Interviewer: The target is a phage envelope protein: MFTIEQIKAAHSKVKSGADFPAYIQDIKSLGVTFYKTYVTDGHTDYYGPNDYKKSSISSHEAILINDQCETEQFKAALKAHQNGQSDYSTFITMSAKLGIEKWTVCMDKMTCTYFDKKGKAILVEEIPH

The starting binder is a nanobody: QVQLQESGGGLVQAGGSLRLSCTTSGFTDPFYILSWFRQAPGEEREFVGAIAAGSGSTDYADSVKGRFTISRDNAKNTFYLQMNSLKTEDTAVYYCARERYKYFALSPDVWGQGTQVTVSS

Predicted starting complex, target first:
């Protein structure tokens, strides 16, 4: 049974993107099976077996998610952010305007999937491992 | 240039109180979490508590709940860790860190240099 404290401790070891696969293995070994990060307030729900769940605090005040999803514009905004061309608040604000509600990181699949408000998978990315 | 600087550490008797400060500079993104960690000699770094800069939401490790409080003074670009009812087990170097979204999750990207807190019996 994992705690937010254990997840934070594991996360404190990440210094660059090269460390992210090790972080994923660390929290997987704690029992995390997947986690969901919500665009509206930036909180993350961490899930384990048998509906076990722990939640982070929100990182920002709630923002409205647009009902219309602009898939191609979101893909471009994501790529720009991953290339260092936007900061976090810009990326999150744009994601909301472009209709993205959340993303899910799955430990077993090593994927990140982005969803609109209707639960439609907009984009699936493989996490390097 | 983004910087964090802790101050306010020192020697204090068990049962006493101490307030640490974390002064921030060069922050341009308003959406971040300011976190406190601590590390005792020979131990792993452990989470103490956090405050979200945008929402003011806080979270604390179970070992410090009810004794430690994080607060912010926006005018001074400073976060505080108020530590009450200190125990010898609280002896450690205390670090503040900024967490921002990176690589599918919020993670620390800037650390202070640390300030020593020593709690004597």
């Amino acid at each position: 049974m994992f705690t937010i404290e254990q997840i934070k401790a594991a996360h404190s070891k990440v210094k660059s993107g090269a460390d992210f696969p090790a972080y994923i293995q660390d929290i997987k070994s704690l029992g995390v099976t997947f986690y969901k990060t919500y665009v509206t307030d930036g909180h993350t729900d961490y899930y384990g077996p048998n509906d076990y769940k722990k939640s982070s605090i929100s990182s920002h005040e709630a923002i409205l998610i647009n009902d219309q999803c602009e898939t191609e514009q979101f893909k471009a905004a994501l790529k720009a952010h991953q290339n260092g061309q936007s900061d976090y608040s810009t990326f999150i604000t744009m994601s909301a305007k472009l209709g993205i509600e959340k993303w899910t990181v799955c430990m077993d699949k090593m994927t990140c999937t982005y969803f609109d408000k209707k639960g439609k998978a907009i984009l699936v990315e493989e996490i390097p491992h | 240039q983004v910087q964090l600087q802790e101050s306010g550490g020192g020697l204090v008797q068990a049962g006493g109180s101490l307030r640490l400060s974390c002064t921030t500079s060069g922050f341009t993104d308003p959406f971040y979490i300011l976190s406190w960690f601590r590390q005792a000699p020979g131990e792993e770094r452990e989470f103490v508590g956090a405050i979200a800069a945008g929402s003011g939401s806080t979270d604390y490790a179970d070992s410090v709940k009810g004794r430690f409080t994080i607060s912010r003074d926006n005018a001074k670009n400073t976060f505080y860790l108020q530590m009450n009812s200190l125990k010898t087990e609280d002896t450690a170097v205390y670090y503040c860190a900024r967490e921002r979204y990176k690589y599918f999750a919020l993670s620390p990207d800037v650390w202070g240099q640390g300030t020593q807190v020593t709690v004597s019996s």

Where do they meet?

Designer: The site spans target helices bearing His11, Phe20 and Tyr88, strands bearing Tyr35 and Trp103, and a loop from Ile57 to Glu61. Numbering is sequential along each chain, with no antibody scheme. All structures and binding changes here are computational predictions rather than observations.

Interviewer: What about p.Asp29Leu with p.Pro30Tyr, in CDR1?

Designer: Binder Asp29 hydrogen-bonds to target Tyr88 and Ser89, and the proline rests on Ser89. The pair is predicted to be strongly deleterious. No reliable pose emerges, so lost hydrogen bonds are only a possible cause. The start remains the working design, our basis for comparison.

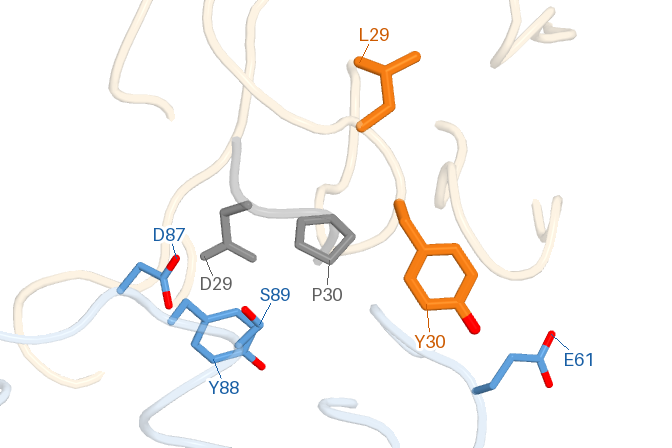
Replacements p.Asp29Leu and p.Pro30Tyr are overlaid on the earlier pose near target Tyr88 and Ser89, with old side chains gray, new ones orange and target residues blue. These views use one predicted model apiece and draw its polar contacts as dashes; the text goes by what most predictions agree on, which may be fewer bonds.

Interviewer: And p.Tyr103Met, in CDR3?

Designer: The tyrosine lies against target Ser16, Gly17 and Phe20. The prediction is neutral, so tyrosine stays. Methionine touches target Phe20 and Pro128, and binder Ala105 gains packing, perhaps an even trade.

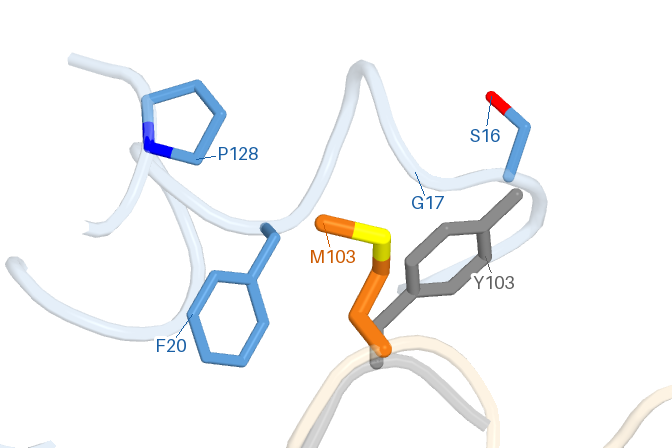
Replacement p.Tyr103Met is shown with target Ser16, Gly17, Phe20 and Pro128.

Interviewer: What does p.Tyr103Thr do?

Designer: It removes the same ring from target Ser16, Gly17 and Phe20. It too is predicted to be neutral and is not kept. Threonine only grazes Phe20, suggesting that the ring's packing contributes little.

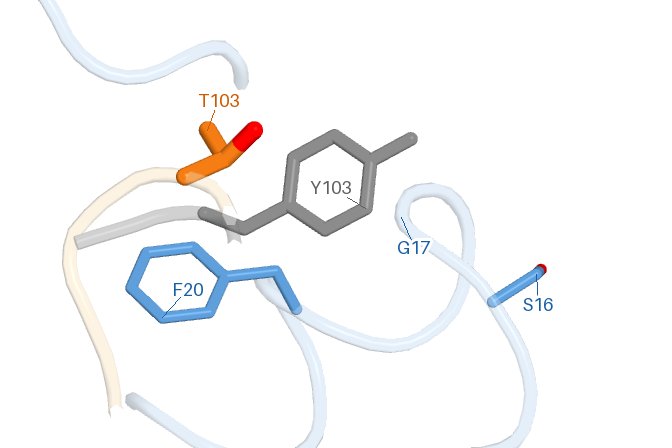
Replacement p.Tyr103Thr appears beside target Ser16, Gly17 and Phe20.

Interviewer: How does p.Phe31Ser fare?

Designer: This CDR1 phenylalanine nestles against target His60, Tyr88 and Ser89. The mutant is predicted to be strongly deleterious. Serine keeps only Tyr88, and binder Pro30 loses its contact too. A small polar group probably cannot fill the ring's space.

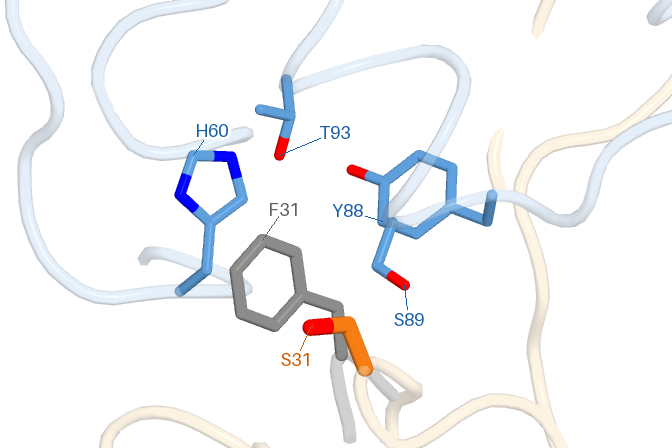
Replacement p.Phe31Ser is shown with target His60, Tyr88 and Ser89.

Interviewer: What about p.Phe104Tyr with p.Leu106Phe, in CDR3?

Designer: Binder Phe104 sits among target Phe20, Cys112 and Ile127, its backbone bonded to target Tyr35. The leucine's backbone bonds to target His11. Predicted to be beneficial, this mutant becomes the working design.

Those contacts persist. The tyrosine adds target Val105 and a hydrogen bond to Glu125, while the new phenylalanine reaches target Ser59 and Tyr88, although binder Ile33 loses its packing. A hydroxyl plausibly suits a hydrophobic pocket edged by an acid, but either replacement could be responsible.

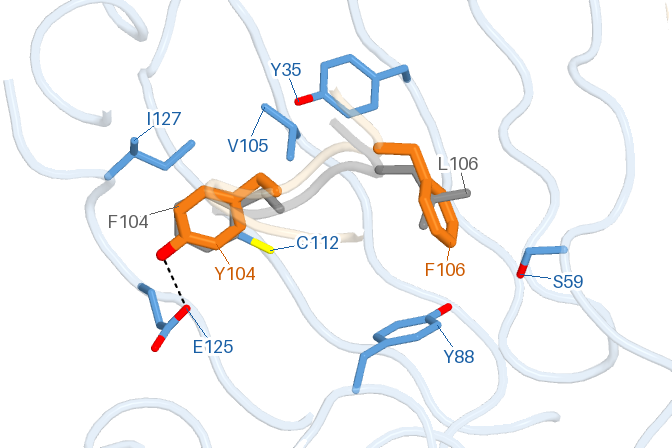
Replacements p.Phe104Tyr and p.Leu106Phe appear with target Ser59, Tyr88, Val105 and Glu125.

Interviewer: And p.Asp29Phe?

Designer: The aspartate lies near target Asp87, a like charge, and bonds to the target backbone at Tyr88 and Ser89 and to the Ser89 hydroxyl. The predicted effect is strongly deleterious. Phenylalanine touches only Asp87, so those hydrogen bonds apparently outweigh any charge repulsion.

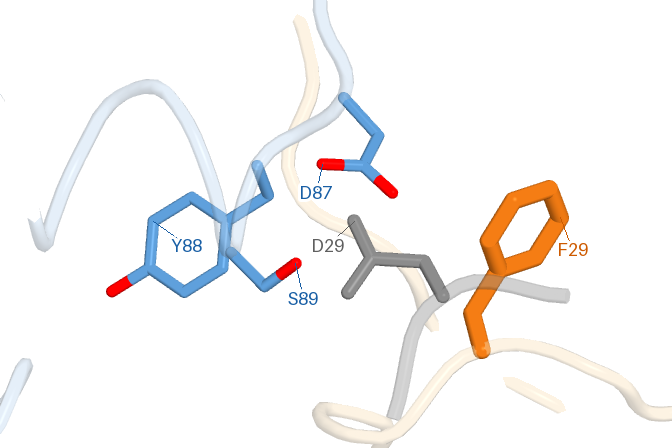
Replacement p.Asp29Phe is shown beside target Asp87, Tyr88 and Ser89.

Interviewer: What happens with p.Pro30Leu plus p.Phe31Ser?

Designer: The proline touches target Ser89, and the phenylalanine target His60, Tyr88, Ser89 and Ile92. This mutant is predicted to be deleterious. Leucine finds no lasting contact, serine just brushes Ser89, and binder Asp29 loses its bonds to the target backbone. These CDR1 residues seem to support one another.

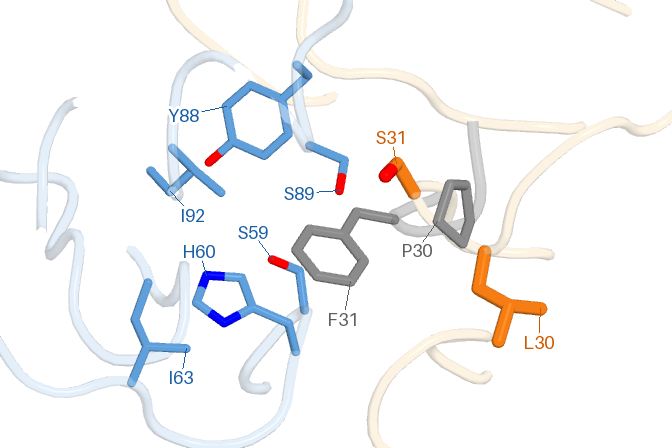
Replacements p.Pro30Leu and p.Phe31Ser appear with target His60, Tyr88, Ser89 and Ile92.

Interviewer: How about p.Phe106Ile?

Designer: The ring contacts target Ser59 and Tyr88, and its backbone bonds to target His11. The replacement is neutral in the prediction, so phenylalanine stays. Isoleucine keeps only the backbone bond, while binder Ile33 regains target Ile57 and Ser59. The ring looks dispensable, which hints that binder Tyr104 supplies the earlier gain.

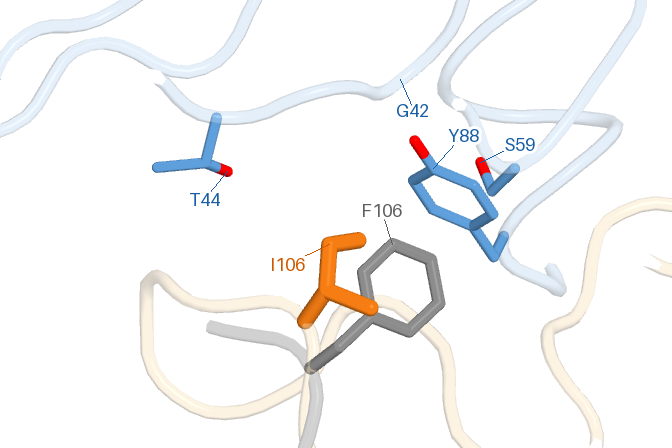
Replacement p.Phe106Ile is shown with target Ser59 and Tyr88.

Interviewer: And p.Tyr101Asn?

Designer: This CDR3 tyrosine leans on target Tyr88 and Trp103, hydrogen-bonding to the latter. The mutant is predicted to be neutral and is not carried forward. Asparagine retains Tyr88, and binder Ala105 picks up target Tyr35, which may compensate.

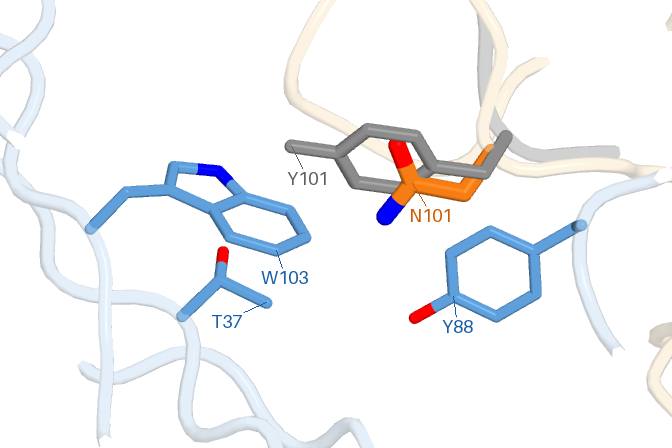
Replacement p.Tyr101Asn appears beside target Thr37, Tyr88 and Trp103.

Interviewer: What about p.Tyr101Lys with p.Phe106Pro?

Designer: Both rings touch target Tyr88. The tyrosine also bonds to target Trp103, and the phenylalanine's backbone to target His11. Together the replacements are predicted to be deleterious.

Lysine contacts target Ser59 and Tyr88 and bonds to the backbone of target Gly42. Proline touches His11 but, lacking an amide hydrogen, cannot donate a backbone bond. That loss may matter, though lysine's share is unresolved.

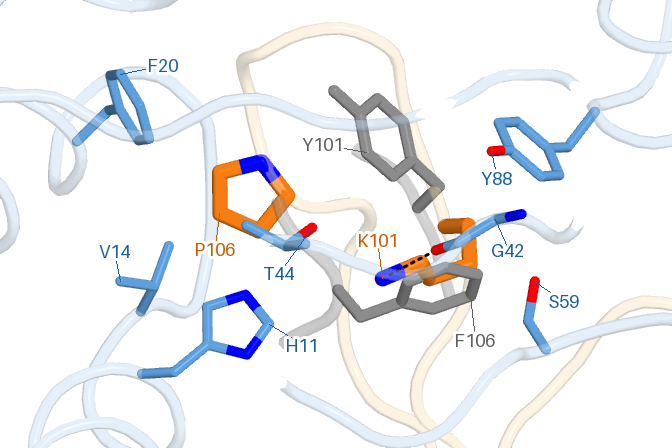
Replacements p.Tyr101Lys and p.Phe106Pro are shown with target His11, Gly42, Ser59 and Tyr88.

Interviewer: And p.Gly54Ala with p.Tyr101Lys?

Designer: The CDR2 glycine makes backbone-to-backbone bonds with target Ser59 and Glu61, while the tyrosine meets target Tyr88 and Trp103. The prediction is strongly deleterious. Alanine touches target His60, lysine contacts target Thr37 and Tyr88, and binder Ser55 and Ser57 lose their bonds to target Ser58. Disturbed loop pairing is a plausible cause, but neither replacement is isolated.

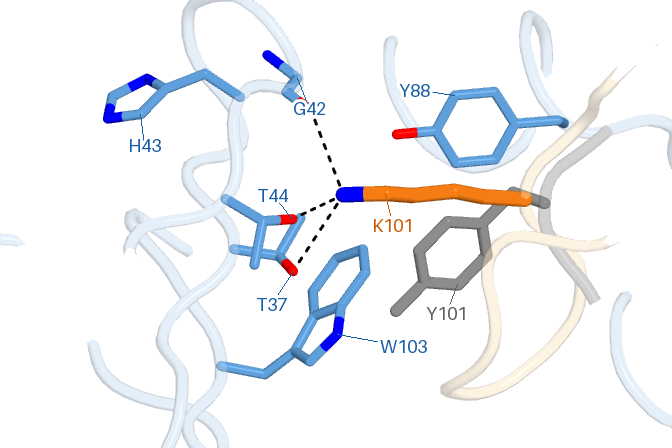
Replacement p.Tyr101Lys appears with target Thr37, Tyr88 and Trp103.

Interviewer: How does p.Pro30Tyr with p.Tyr104Ile fare?

Designer: The proline rests on target Ser89, and binder Tyr104 fills its pocket and bonds to target Glu125. The pair is predicted to be deleterious. The new tyrosine hardly reaches Ser89, while isoleucine keeps the pocket contacts but lacks the Glu125 bond. Either loss could contribute.

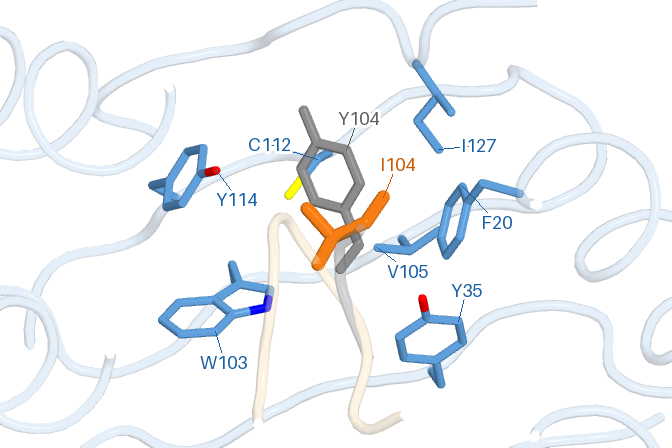
Replacement p.Tyr104Ile is shown among target Phe20, Tyr35, Val105, Cys112 and Ile127.

Interviewer: What about p.Ala52Gly with p.Gly54Asn, in CDR2?

Designer: The alanine touches target Ser59, and the glycine bonds to the target backbone at Ser59 and Glu61. This mutant is predicted to be beneficial and becomes the working design.

Asparagine bonds to both those residues and adds packing against target His60. Binder Gly52 only skims the target loop, and binder Ile33 regains its contacts there, though binder Ser57 loses a hydrogen bond. The loops may fit together better, with credit belonging to the pair.

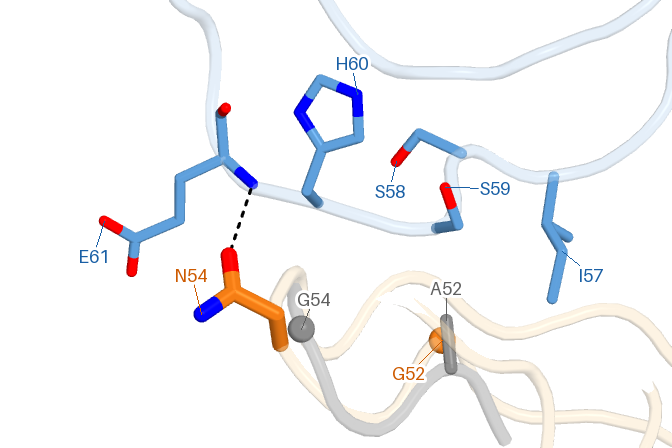
Replacements p.Ala52Gly and p.Gly54Asn appear along target Ile57 through Glu61.

Interviewer: And p.Gly52Pro with p.Ser55Pro?

Designer: The glycine lightly touches target Ile57 through Ser59, while the serine bonds to target Ser58 and Ser59 and contacts His60. A strongly deleterious effect is predicted. Both prolines make only glancing contact, and binder Asn54 loses its hold. Their rigid rings probably distort the backbone pairing.

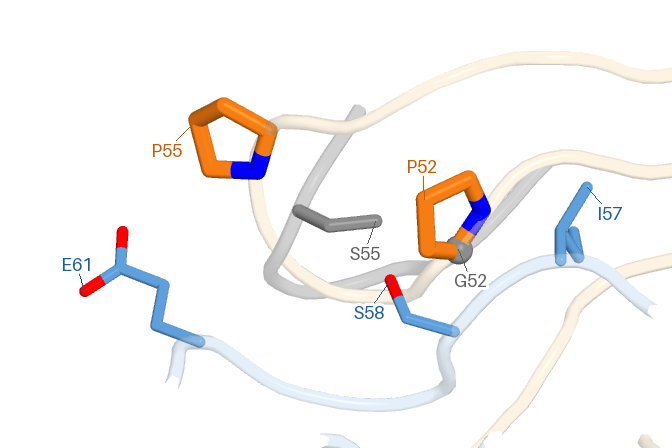
Replacements p.Gly52Pro and p.Ser55Pro are shown near target Ile57, Ser58 and Glu61, with the old binder overlaid on the new pose.

Interviewer: What does p.Ser107Val do?

Designer: This CDR3 serine scarcely reaches target His11 and Val14. Valine is predicted to be beneficial and joins the working design. It packs against both, while binder Tyr103 gains contact with Val14 and binder Ala105 with His11. A branched hydrophobic group likely fills space that serine leaves open.

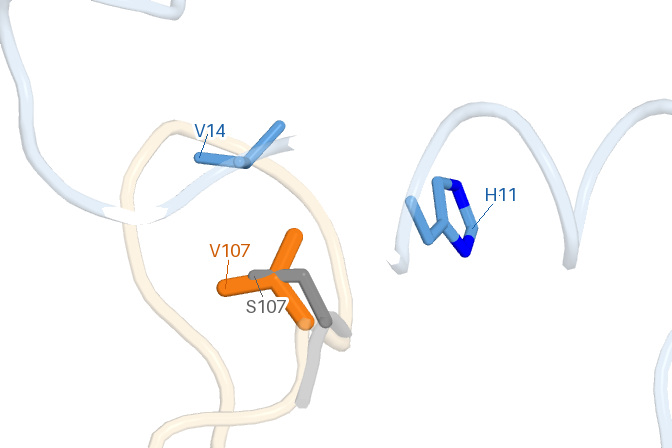
Replacement p.Ser107Val appears beside target His11 and Val14.

Interviewer: And p.Gly52Leu?

Designer: The glycine sits just within reach of target Ile57, Ser58 and Ser59. This mutant is predicted to be strongly deleterious. Leucine presses against all three, but binder Ile33 loses its packing and binder Asn54 its backbone bond to Ser59. The bulk may wedge the loops apart.

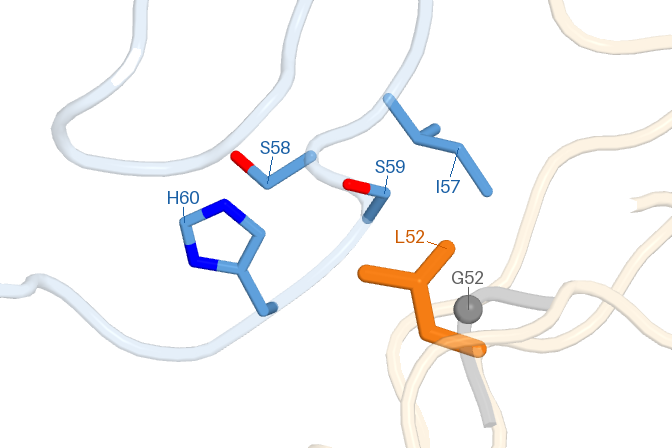
Replacement p.Gly52Leu is shown with target Ile57 through His60.

Interviewer: Which design ranks highest overall?

Designer: The one carrying p.Ala52Gly, p.Gly54Asn, p.Phe104Tyr, p.Leu106Phe and p.Ser107Val. Together they are predicted to be strongly beneficial relative to the start, with a confidently modelled interface.

Its sequence is: QVQLQESGGGLVQAGGSLRLSCTTSGFTDPFYILSWFRQAPGEEREFVGAIGANSGSTDYADSVKGRFTISRDNAKNTFYLQMNSLKTEDTAVYYCARERYKYYAFVPDVWGQGTQVTVSS

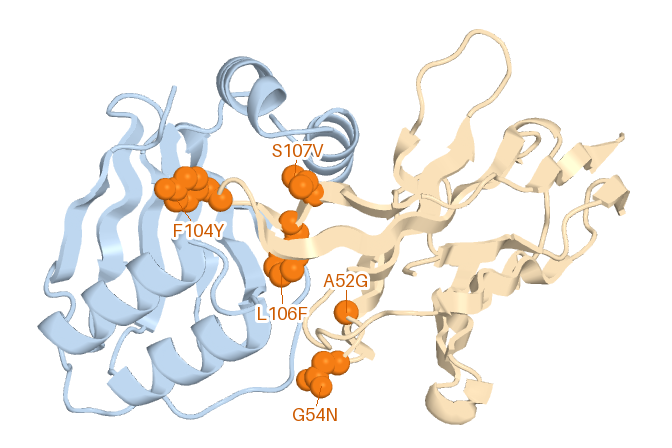
The whole complex shows the target in pale blue and the binder in pale orange, with side chains that differ from the start as orange spheres.

Interviewer: What does this target want from a binder?

Designer: In CDR1, the predictions favor Asp29 for hydrogen bonds to target Tyr88 and Ser89, with the aromatic Phe31 alongside. Binder Pro30 seems worth keeping, though it is never replaced alone. In CDR2, they favor a tiny residue at 52 paired with Asn54, plus Ser55, bonding along the target loop.

In CDR3, they favor Tyr104 in the hydrophobic pocket beside target Glu125, a backbone at 106 able to bond to target His11, and a compact hydrophobic valine at 107. Binder position 103 tolerates methionine or threonine, 101 asparagine, and 106 isoleucine.

They disfavor hydrophobic replacements at binder position 29, serine at 31 and bulk at 52, as well as the combinations carrying lysine at 101 or proline at 52, 55 or 106. Added packing appears to help where it preserves the surrounding backbone hydrogen bonds.